# Swapping side chains on a minibinder for a BAR domain-containing protein

The surface this binder covers is a helical stretch near the end of the target chain, together with the loop that follows it and a short loop from earlier in the sequence. Aromatic side chains lie there among charged ones. The target is a BAR domain-containing protein from Rhabditida, possibly just one domain of it, and the binder is an 88-residue chain with two helices joined by a loop.

Target sequence: MLRTFQGYWNSYSTLVNEKDYTEDIERMKASATAIAASLTEFGKTLRETELPNDADSTARILELQTAEKMAIKEEFKIAVRKGFTLLKSVRQLDKKPTPEQLSPTRLHNVTAIERMLVQLEETERSFDSFWTKHERRLRYCLELRQFEDSFRKVGRLAPFTSSS

Starting binder: GDLEKRRKKLKKARKVIKAIIKLRKREYKKMLKKARKVYPADDEENRKEFKKQTKRGRKLAKKILKKKLAELAKVDAELAEVEAAIAA

The two are predicted to dock like this:
């Protein structure tokens, strides 16, 4: 009776420790693939963006593309948080008292998660740099179109008049 | 009399036109300095984009400056006529 109860708890502990992280890792790969697709589409949009000839169009593009950039930043944030949470879970299983123990499967999973997190963070830094360059060009374009509008208004000051 | 009043009016208009020309030149120089910060001259792509993005503003500044210089020349010519009539 007592041994059977003890065996139940030992089985339960073993089952918790043998959780299969393969699906979690595949979901993380799918998230990274979705981000890569979003970046490819957004990068194409930015490269194909012609800087407009008027301030209103420039402001509208800047607003729309800033919102799209922020949505992509949120995708990165979510994916990175999920990856760190998963990595923490897998690593805590590795902190058992038996020191030998990283199975080849656990080591592979830790390595895969770590590599994907490094890739996500490197990609986000590259994306931020690319966006900063594009945003600077849009903001200058907006300022230039506003200057041109203001420049025309000052140029319309009354000309001299002959009085006779 | 009437010639002196016209001379004074023409001198005032000349001063305003000259001030507008000076202001327009200063504003355009400021915009070029800002453009160079966005498109540093450190590579060919930046140099091409600098020219592309400043081209319209350069043409506009030249057009407005040409118009204001023509107005100034008309005022100077009328002022010269009035001053000659006063001296006669």
């Amino acid at each position: 009776m007592l041994r059977t109860f003890q065996g139940y708890w030992n089985s339960y502990s073993t089952l918790v420790n043998e959780k299969d992280y393969t699906e979690d890792i595949e979901r993380m790969k799918a998230s990274a693939t979705a981000i890569a697709a979003s970046l490819t589409e957004f990068g194409k949009t930015l490269r194909e963006t012609e800087l407009p000839n008027d301030a209103d169009s420039t402001a509208r593009i800047l607003e729309l593309q800033t919102a799209e950039k922020m949505a992509i930043k949120e995708e990165f944030k979510i994916a990175v948080r999920k990856g760190f949470t998963l990595l923490k879970s897998v690593r805590q299983l590795d902190k058992k008292p038996t020191p030998e123990q990283l199975s080849p499967t656990r080591l592979h999973n830790v390595t895969a998660i770590e590599r994907m997190l490094v890739q996500l963070e490197e990609t986000e830094r590259s994306f931020d740099s690319f966006w900063t360059k594009h945003e600077r060009r849009l903001r200058y374009c907006l300022e230039l179109r506003q200057f041109e509008d203001s420049f025309r208004k000052v140029g319309r000051l009354a000309p001299f008049t002959s009085s006779s | 009399g009437d010639l002196e009043k016209r001379r004074k009016k023409l001198k005032k208009a000349r001063k305003v036109i000259k001030a507008i020309i000076k202001l327009r030149k200063r504003e355009y120089k400021k915009m070029l300095k800002k453009a160079r910060k966005v498109y540093p001259a450190d590579d060919e792509e930046n140099r091409k984009e600098f020219k592309k993005q400043t081209k319209r503003g350069r043409k506009l500044a030249k057009k407005i400056l040409k118009k204001k210089l023509a107005e100034l020349a008309k005022v100077d010519a009328e002022l010269a006529e009035v001053e000659a009539a006063i001296a006669a």

All structures and binding effects described here come from computer prediction, not from laboratory measurement. Each variant is made from the best design so far and compared with it, and its swaps are kept only where stated.

## E27D/K68Q

What follows from shortening an acid in helix 1 and removing a positive charge in helix 2? Predicted affinity stays about the same. The binder's Glu27 only grazes the target's Phe147 and Phe151, and Asp27 still grazes Phe147. Binder Lys68 brushes target Gly155 and Leu157, while Gln68 makes no lasting contact. There seems to be little to lose at either position.

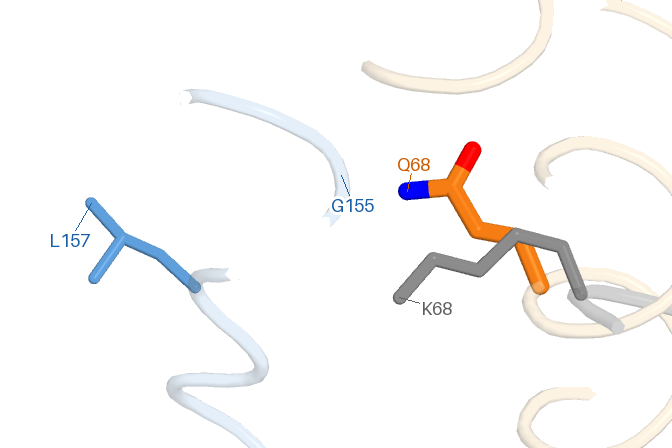
K68Q beside target Gly155 and Leu157, with the old side chain gray, the new one orange and target residues blue. Each close-up shows one of several predicted models, with close polar atoms joined by dashes; only those that persist from model to model count as bonds in the text.

## A13E/L60N

How does the binder fare with two nonpolar residues made polar? It is expected to be a weaker binder. Originally its Ala13, in helix 1, rests against target Phe160, and its Leu60, in helix 2, against target Glu148 and Phe151. The variant cannot be placed on the target reliably, so its contacts are unknown. Polar groups may suit these aromatic neighbors poorly, but either swap could be responsible.

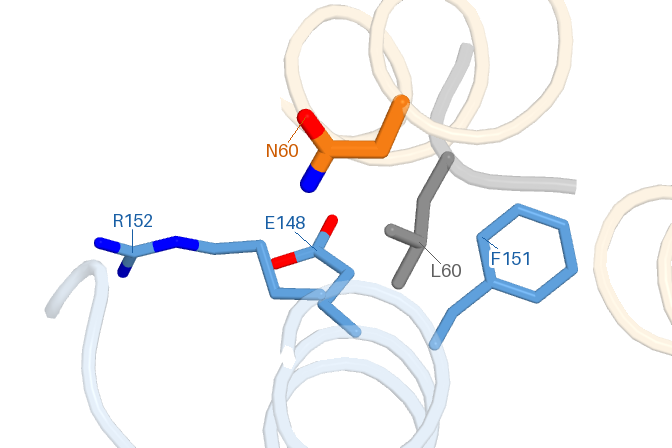
L60N with target Glu148, Phe151 and Arg152.

## E78R

Does reversing a charge late in helix 2 matter? Binding is predicted to be essentially unchanged. The binder's Glu78 hydrogen-bonds to target Ser162, whereas Arg78 finds no regular partner, and binder Ile17 also leaves target Phe160. These contacts near the target's tail probably contribute little.

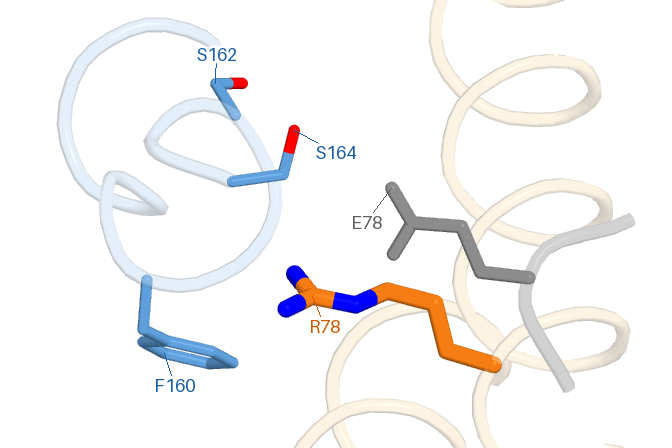
E78R with target Phe160, Ser162 and Ser164.

## V38F/Q53E

What comes of an aromatic ring in helix 1 and a new acid in helix 2? Predicted affinity rises, and this becomes the best design so far. The binder's Val38 touches target Arg136, Arg137 and Tyr140. The larger Phe38 keeps Arg136 and Tyr140, leaves Arg137, and reaches Arg139 and Glu143. Binder Glu53 stays against target Leu51, as the glutamine did, and adds a salt bridge to target Arg145.

Elsewhere, binder Tyr28 settles against target Phe147, while binder Tyr39 loses its contacts. Broader packing and a matched charge are both plausible gains, though their shares cannot be separated.

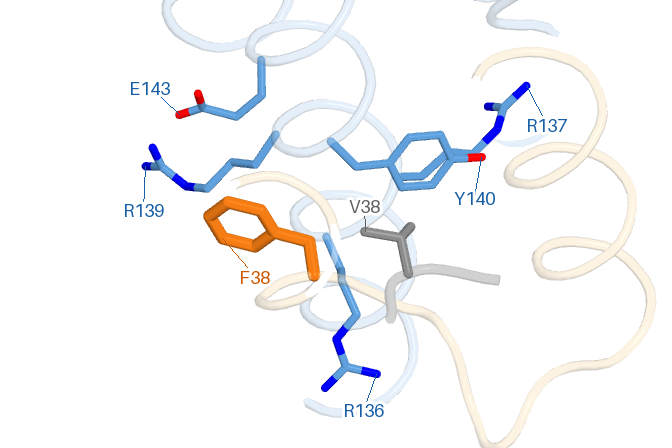
V38F with target Arg136, Arg137, Arg139, Tyr140 and Glu143.

## E27V

What if position 27 becomes nonpolar? The variant is predicted to bind more weakly. Binder Val27 sits against target Phe147, which Glu27 only skims, but binder Leu60 loses touch with target Arg152. The contacts do not clearly explain the result. Valine's low preference for helices may play a part, although aspartate, also a poor helix former, is tolerated in E27D/K68Q.

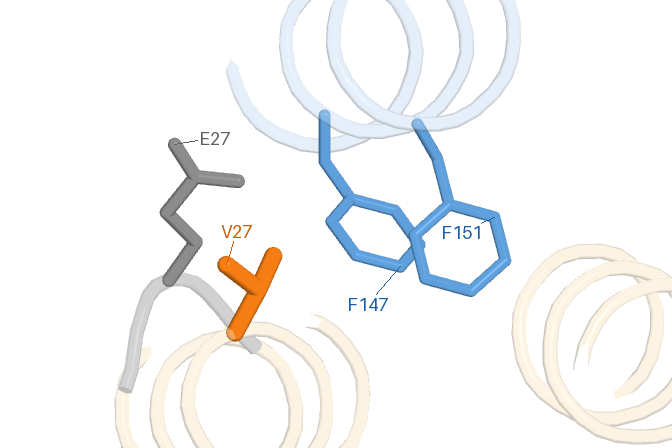
E27V with target Phe147 and Phe151.

## Y28F/K68M

What is the effect of removing a hydroxyl and trading lysine for methionine? Predicted affinity hardly moves. In helix 1, binder Phe28 meets target Phe147 just as Tyr28 does, suggesting that the hydroxyl is dispensable. Binder Lys68 has only a glancing contact with target Ala158, and Met68 has no persistent one.

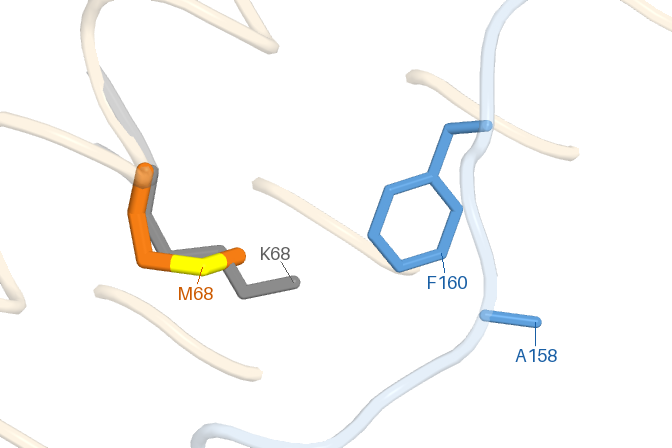
K68M with target Ala158 and Phe160.

## A13R/D43E

How do an arginine in helix 1 and a longer acid in the loop work together? The pair is expected to reduce affinity sharply. Binder Glu43 forms a salt bridge with target Lys133, which Asp43 only brushes. Neither Ala13 nor Arg13 holds on to the target here, and the binder sits differently overall. The local contacts do not account for the loss, and a new salt bridge is evidently no guarantee.

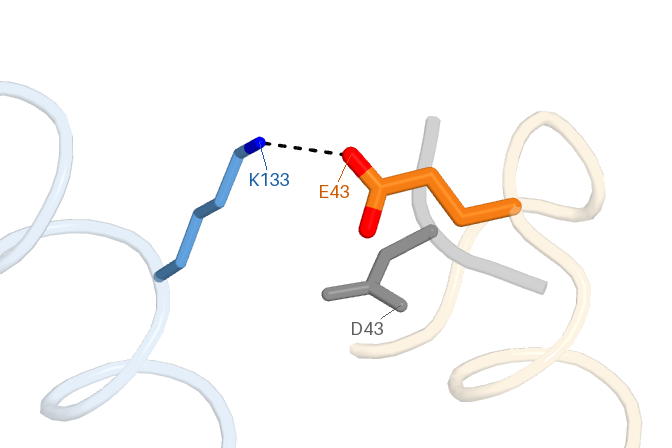
D43E with target Lys133.

## R56K

Can lysine stand in for arginine in helix 2? Predicted affinity falls. The binder's Arg56 hydrogen-bonds to both the backbone and side chain of target Asn53 and pairs with target Glu148, despite the nearby positive charges of target Arg145 and Arg152. Lys56 keeps the backbone bond and the salt bridge, but loses the Asn53 side chain and the packing against Arg145, and the binder moves. Arginine's broad, flat tip probably ties together partners that lysine's amine cannot.

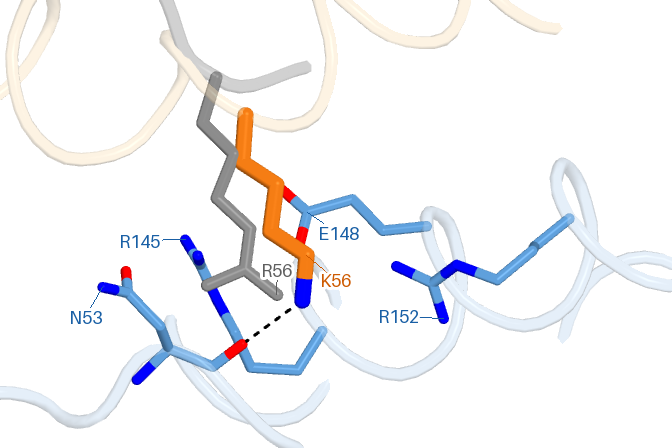
R56K with target Asn53, Arg145, Glu148 and Arg152, the old binder laid onto the new pose.

## E27D/E71K

What happens when the shorter acid at 27 accompanies a charge reversal in helix 2? The variant is expected to bind about as well as before. Binder residue 27 skims target Phe147 in either form. Binder Glu71 only just reaches target Thr161, and Lys71 has no regular partner, so both positions appear peripheral.

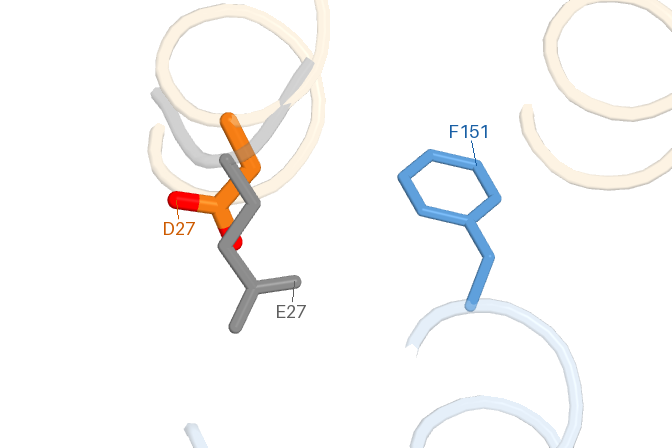
E27D with target Phe151.

## Y28L/R56H

What do leucine at 28 and histidine at 56 do? This is expected to be a much weaker binder. No trustworthy arrangement of the complex emerges, so new contacts cannot be described. The swaps remove the binder's ring beside target Phe147 and its arginine between target Asn53 and Glu148. Histidine is shorter and mostly uncharged, so a loss would fit R56K, but Leu28 may contribute too.

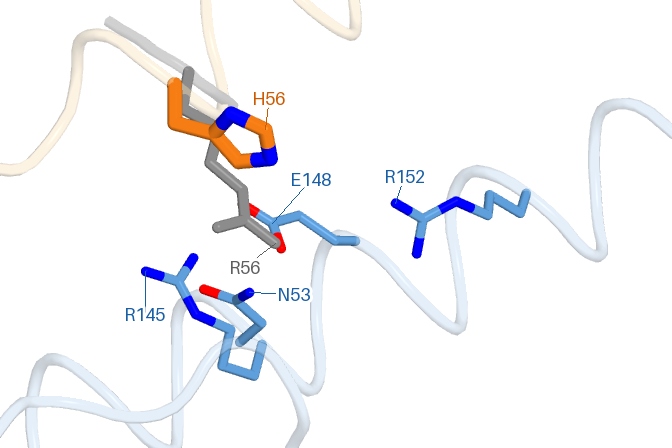
R56H with target Asn53, Arg145, Glu148 and Arg152.

## N46D

What does turning an amide into an acid early in helix 2 do? The swap is expected to enhance affinity, giving a new best design so far. Binder Asn46 lies loosely near target Lys133, Arg137 and Tyr140. Asp46 forms a salt bridge with target Arg136 and rests against Arg137, while binder Asp43 now pairs with Lys133. Since the side chain's shape hardly changes, negative charge facing this basic patch is the likely cause.

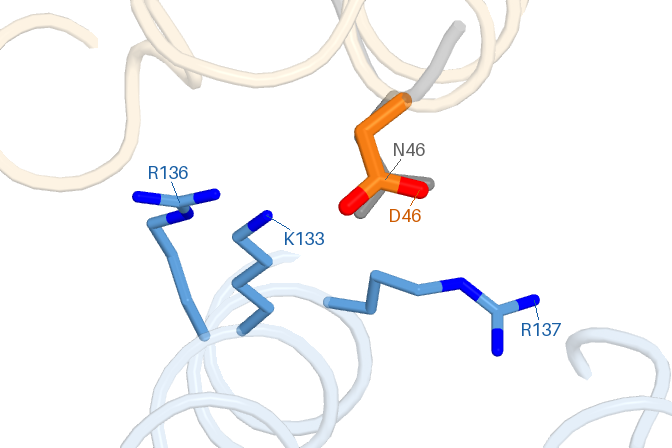
N46D with target Lys133, Arg136 and Arg137.

## I20L/D42N

How much do two conservative swaps matter, one in helix 1 and one in the loop? Predicted affinity falls steeply. Binder Leu20 touches target Val154 in place of Ile20's partner, Leu157. Binder Asn42 gives up Asp42's salt bridge to target Arg136, and binder Asp46 loses its hold on Arg136 and Arg137 as well. Disrupted charge pairing is a reasonable explanation, though the altered packing could share the blame.

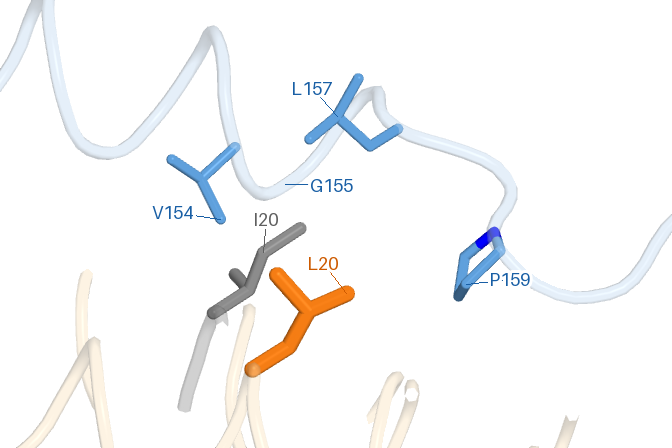
I20L with target Val154, Gly155, Leu157 and Pro159.

## V16E/R24L

What if helix 1 gains an acid and trades an arginine for leucine? The variant is predicted to bind more tightly and becomes the best design so far. Binder Arg24 lies against target Phe151 and hydrogen-bonds to the backbone of Ser150. Leu24 gives up that bond but covers both Phe151 and Val154, a natural setting for a nonpolar side chain.

Binder Glu16 grazes target Pro159 and Phe160, where Val16 has no lasting contact, and binder Lys68 now meets target Gly155 and bonds to the backbone of Leu157. Leucine looks the likelier contributor, but neither swap is tested alone.

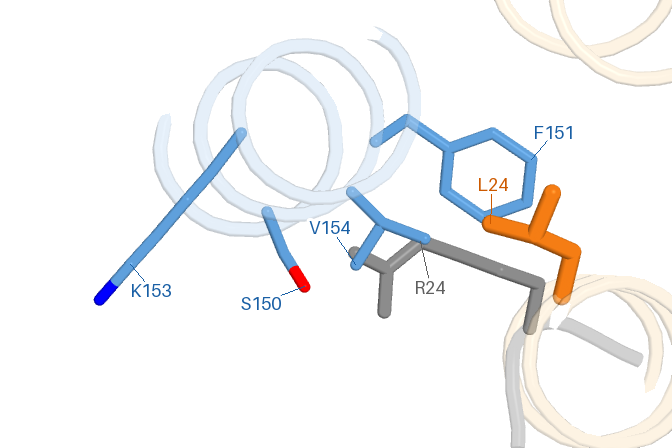
R24L with target Ser150, Phe151, Lys153 and Val154.

## D46K/A61M

How does helix 2 take a reversed charge and a bulkier nonpolar residue? Binding is predicted to be far weaker. Binder Lys46 still touches target Arg137 but cannot pair with Arg136, and binder Asp42 loses that partner too. Binder Ala61 fits against target Phe147 and Phe151, whereas Met61 keeps only Phe151. Charge repulsion would agree with N46D, and crowding by methionine may add to it.

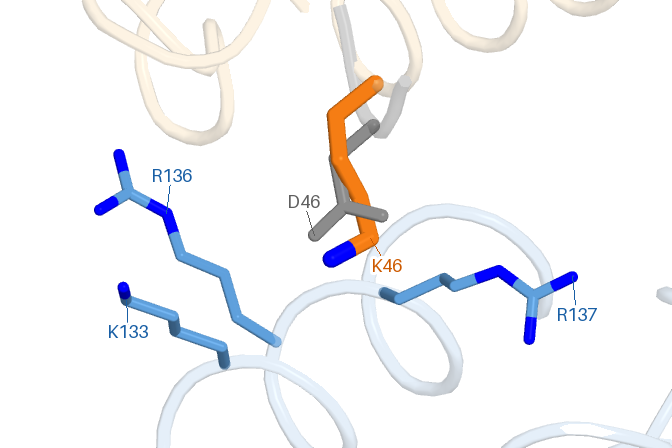
D46K with target Lys133, Arg136 and Arg137.

## D43P/E49F

What results when acids in the loop and helix 2 become proline and phenylalanine? The swaps are expected to reduce affinity. Binder Asp43 and Glu49 form salt bridges with target Lys133 and Arg137, respectively. Pro43 merely brushes Lys133, and Phe49 lies against target Leu51 and Arg137 with no charge to offer. Binder Met31 also leaves target Tyr140 and Glu143. The added packing apparently fails to repay these losses.

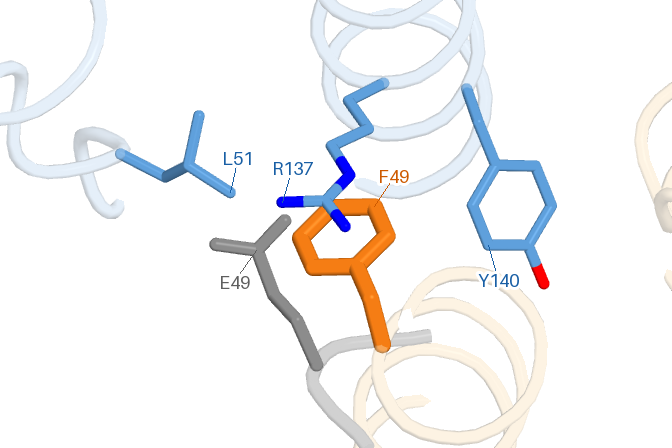
E49F with target Leu51, Arg137 and Tyr140.

## E16N/E49Y

And with asparagine at 16 and tyrosine at 49? Predicted affinity falls a long way. Binder Asn16 hydrogen-bonds to the backbone of target Pro159, which Glu16 only grazes. Binder Tyr49 touches target Leu51 and Arg137 and bonds to the latter's backbone, but Glu49's salt bridge is gone. Binder Asp42 loses target Arg136, and binder Met31 loses target Tyr140 and Glu143. Both rings at 49 accompany the same disruption, hinting that an acid suits it better, though neither is isolated.

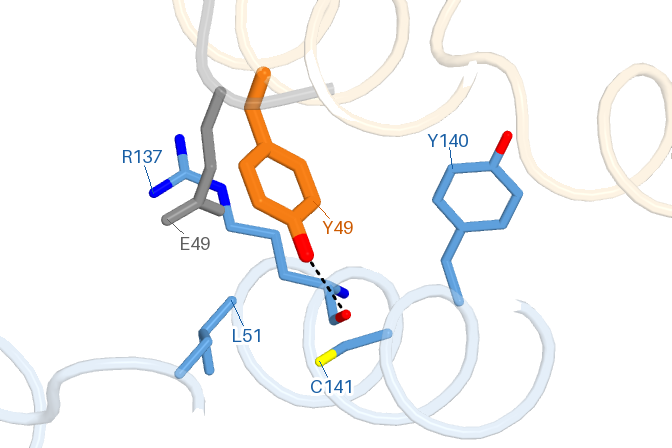
E49Y with target Leu51, Arg137, Tyr140 and Cys141.

## M31E

Can an acid replace the methionine in helix 1? The result is expected to be a weaker binder. The binder's Met31 spans target Tyr140, Glu143, Leu144 and Phe147, while Glu31 retains only Phe147. A flexible nonpolar chain probably fills this site well, whereas a carboxylate is costly to bury and may be repelled by Glu143.

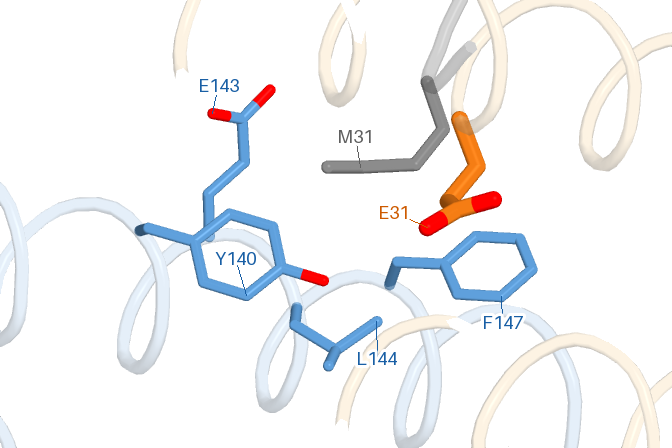
M31E with target Tyr140, Glu143, Leu144 and Phe147.

## E27P/I64Y

What do proline in helix 1 and tyrosine in helix 2 bring? The variant is predicted to bind much more weakly. Binder Pro27 skims target Phe147 and Phe151 as Glu27 does, but proline can distort a helix, and the nearby binder residues Met31 and Lys34 both lose target Glu143. Binder Tyr64 keeps Ile64's contact with target Arg152 but trades Phe151 for Gly155. Either change could be costly.

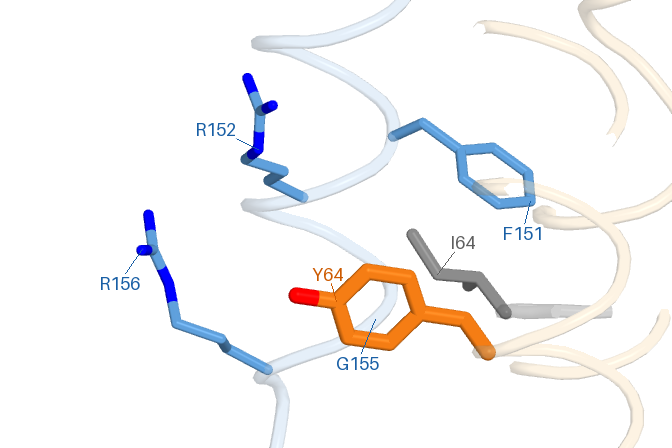
I64Y with target Phe151, Arg152, Gly155 and Arg156.

## The resulting design

The overall best carries V16E/R24L/V38F/N46D/Q53E. It is predicted to bind far more tightly than the starting binder, and its interface is modelled with confidence.

Final binder: GDLEKRRKKLKKARKEIKAIIKLLKREYKKMLKKARKFYPADDEEDRKEFKKETKRGRKLAKKILKKKLAELAKVDAELAEVEAAIAA

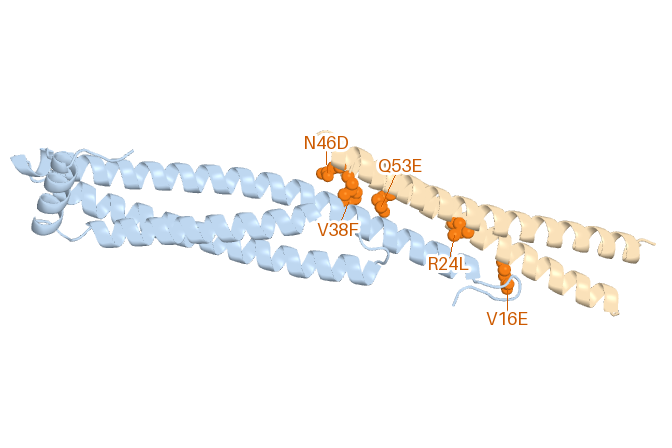
The final complex, with the target pale blue, the binder pale orange and side chains that differ from the start as orange spheres.

## What this target wants

The predictions favor a nonpolar core along the target's Tyr140, Phe147, Phe151 and Val154. The binder supplies it with Leu24, Met31, Phe38, Leu60, a small Ala61 and Ile64, with Ile20 extending it to target Leu157. Of these, only Met31 is tested alone.

Around that core, they favor acids at binder positions 42, 43, 46 and 49, facing target Lys133, Arg136 and Arg137, and at 53, facing target Arg145. The evidence is clearest for Asp46. Binder position 56 prefers arginine, which links target Asn53 and Glu148.

Binder positions 68, 71 and 78 appear tolerant in the designs where they are varied, though Lys68 later gains contacts. The predictions argue against polar residues in the core, removing or reversing the acids, and valine or proline at 27. An extra hydrogen bond or salt bridge appears to be worth little if the surrounding interface loosens.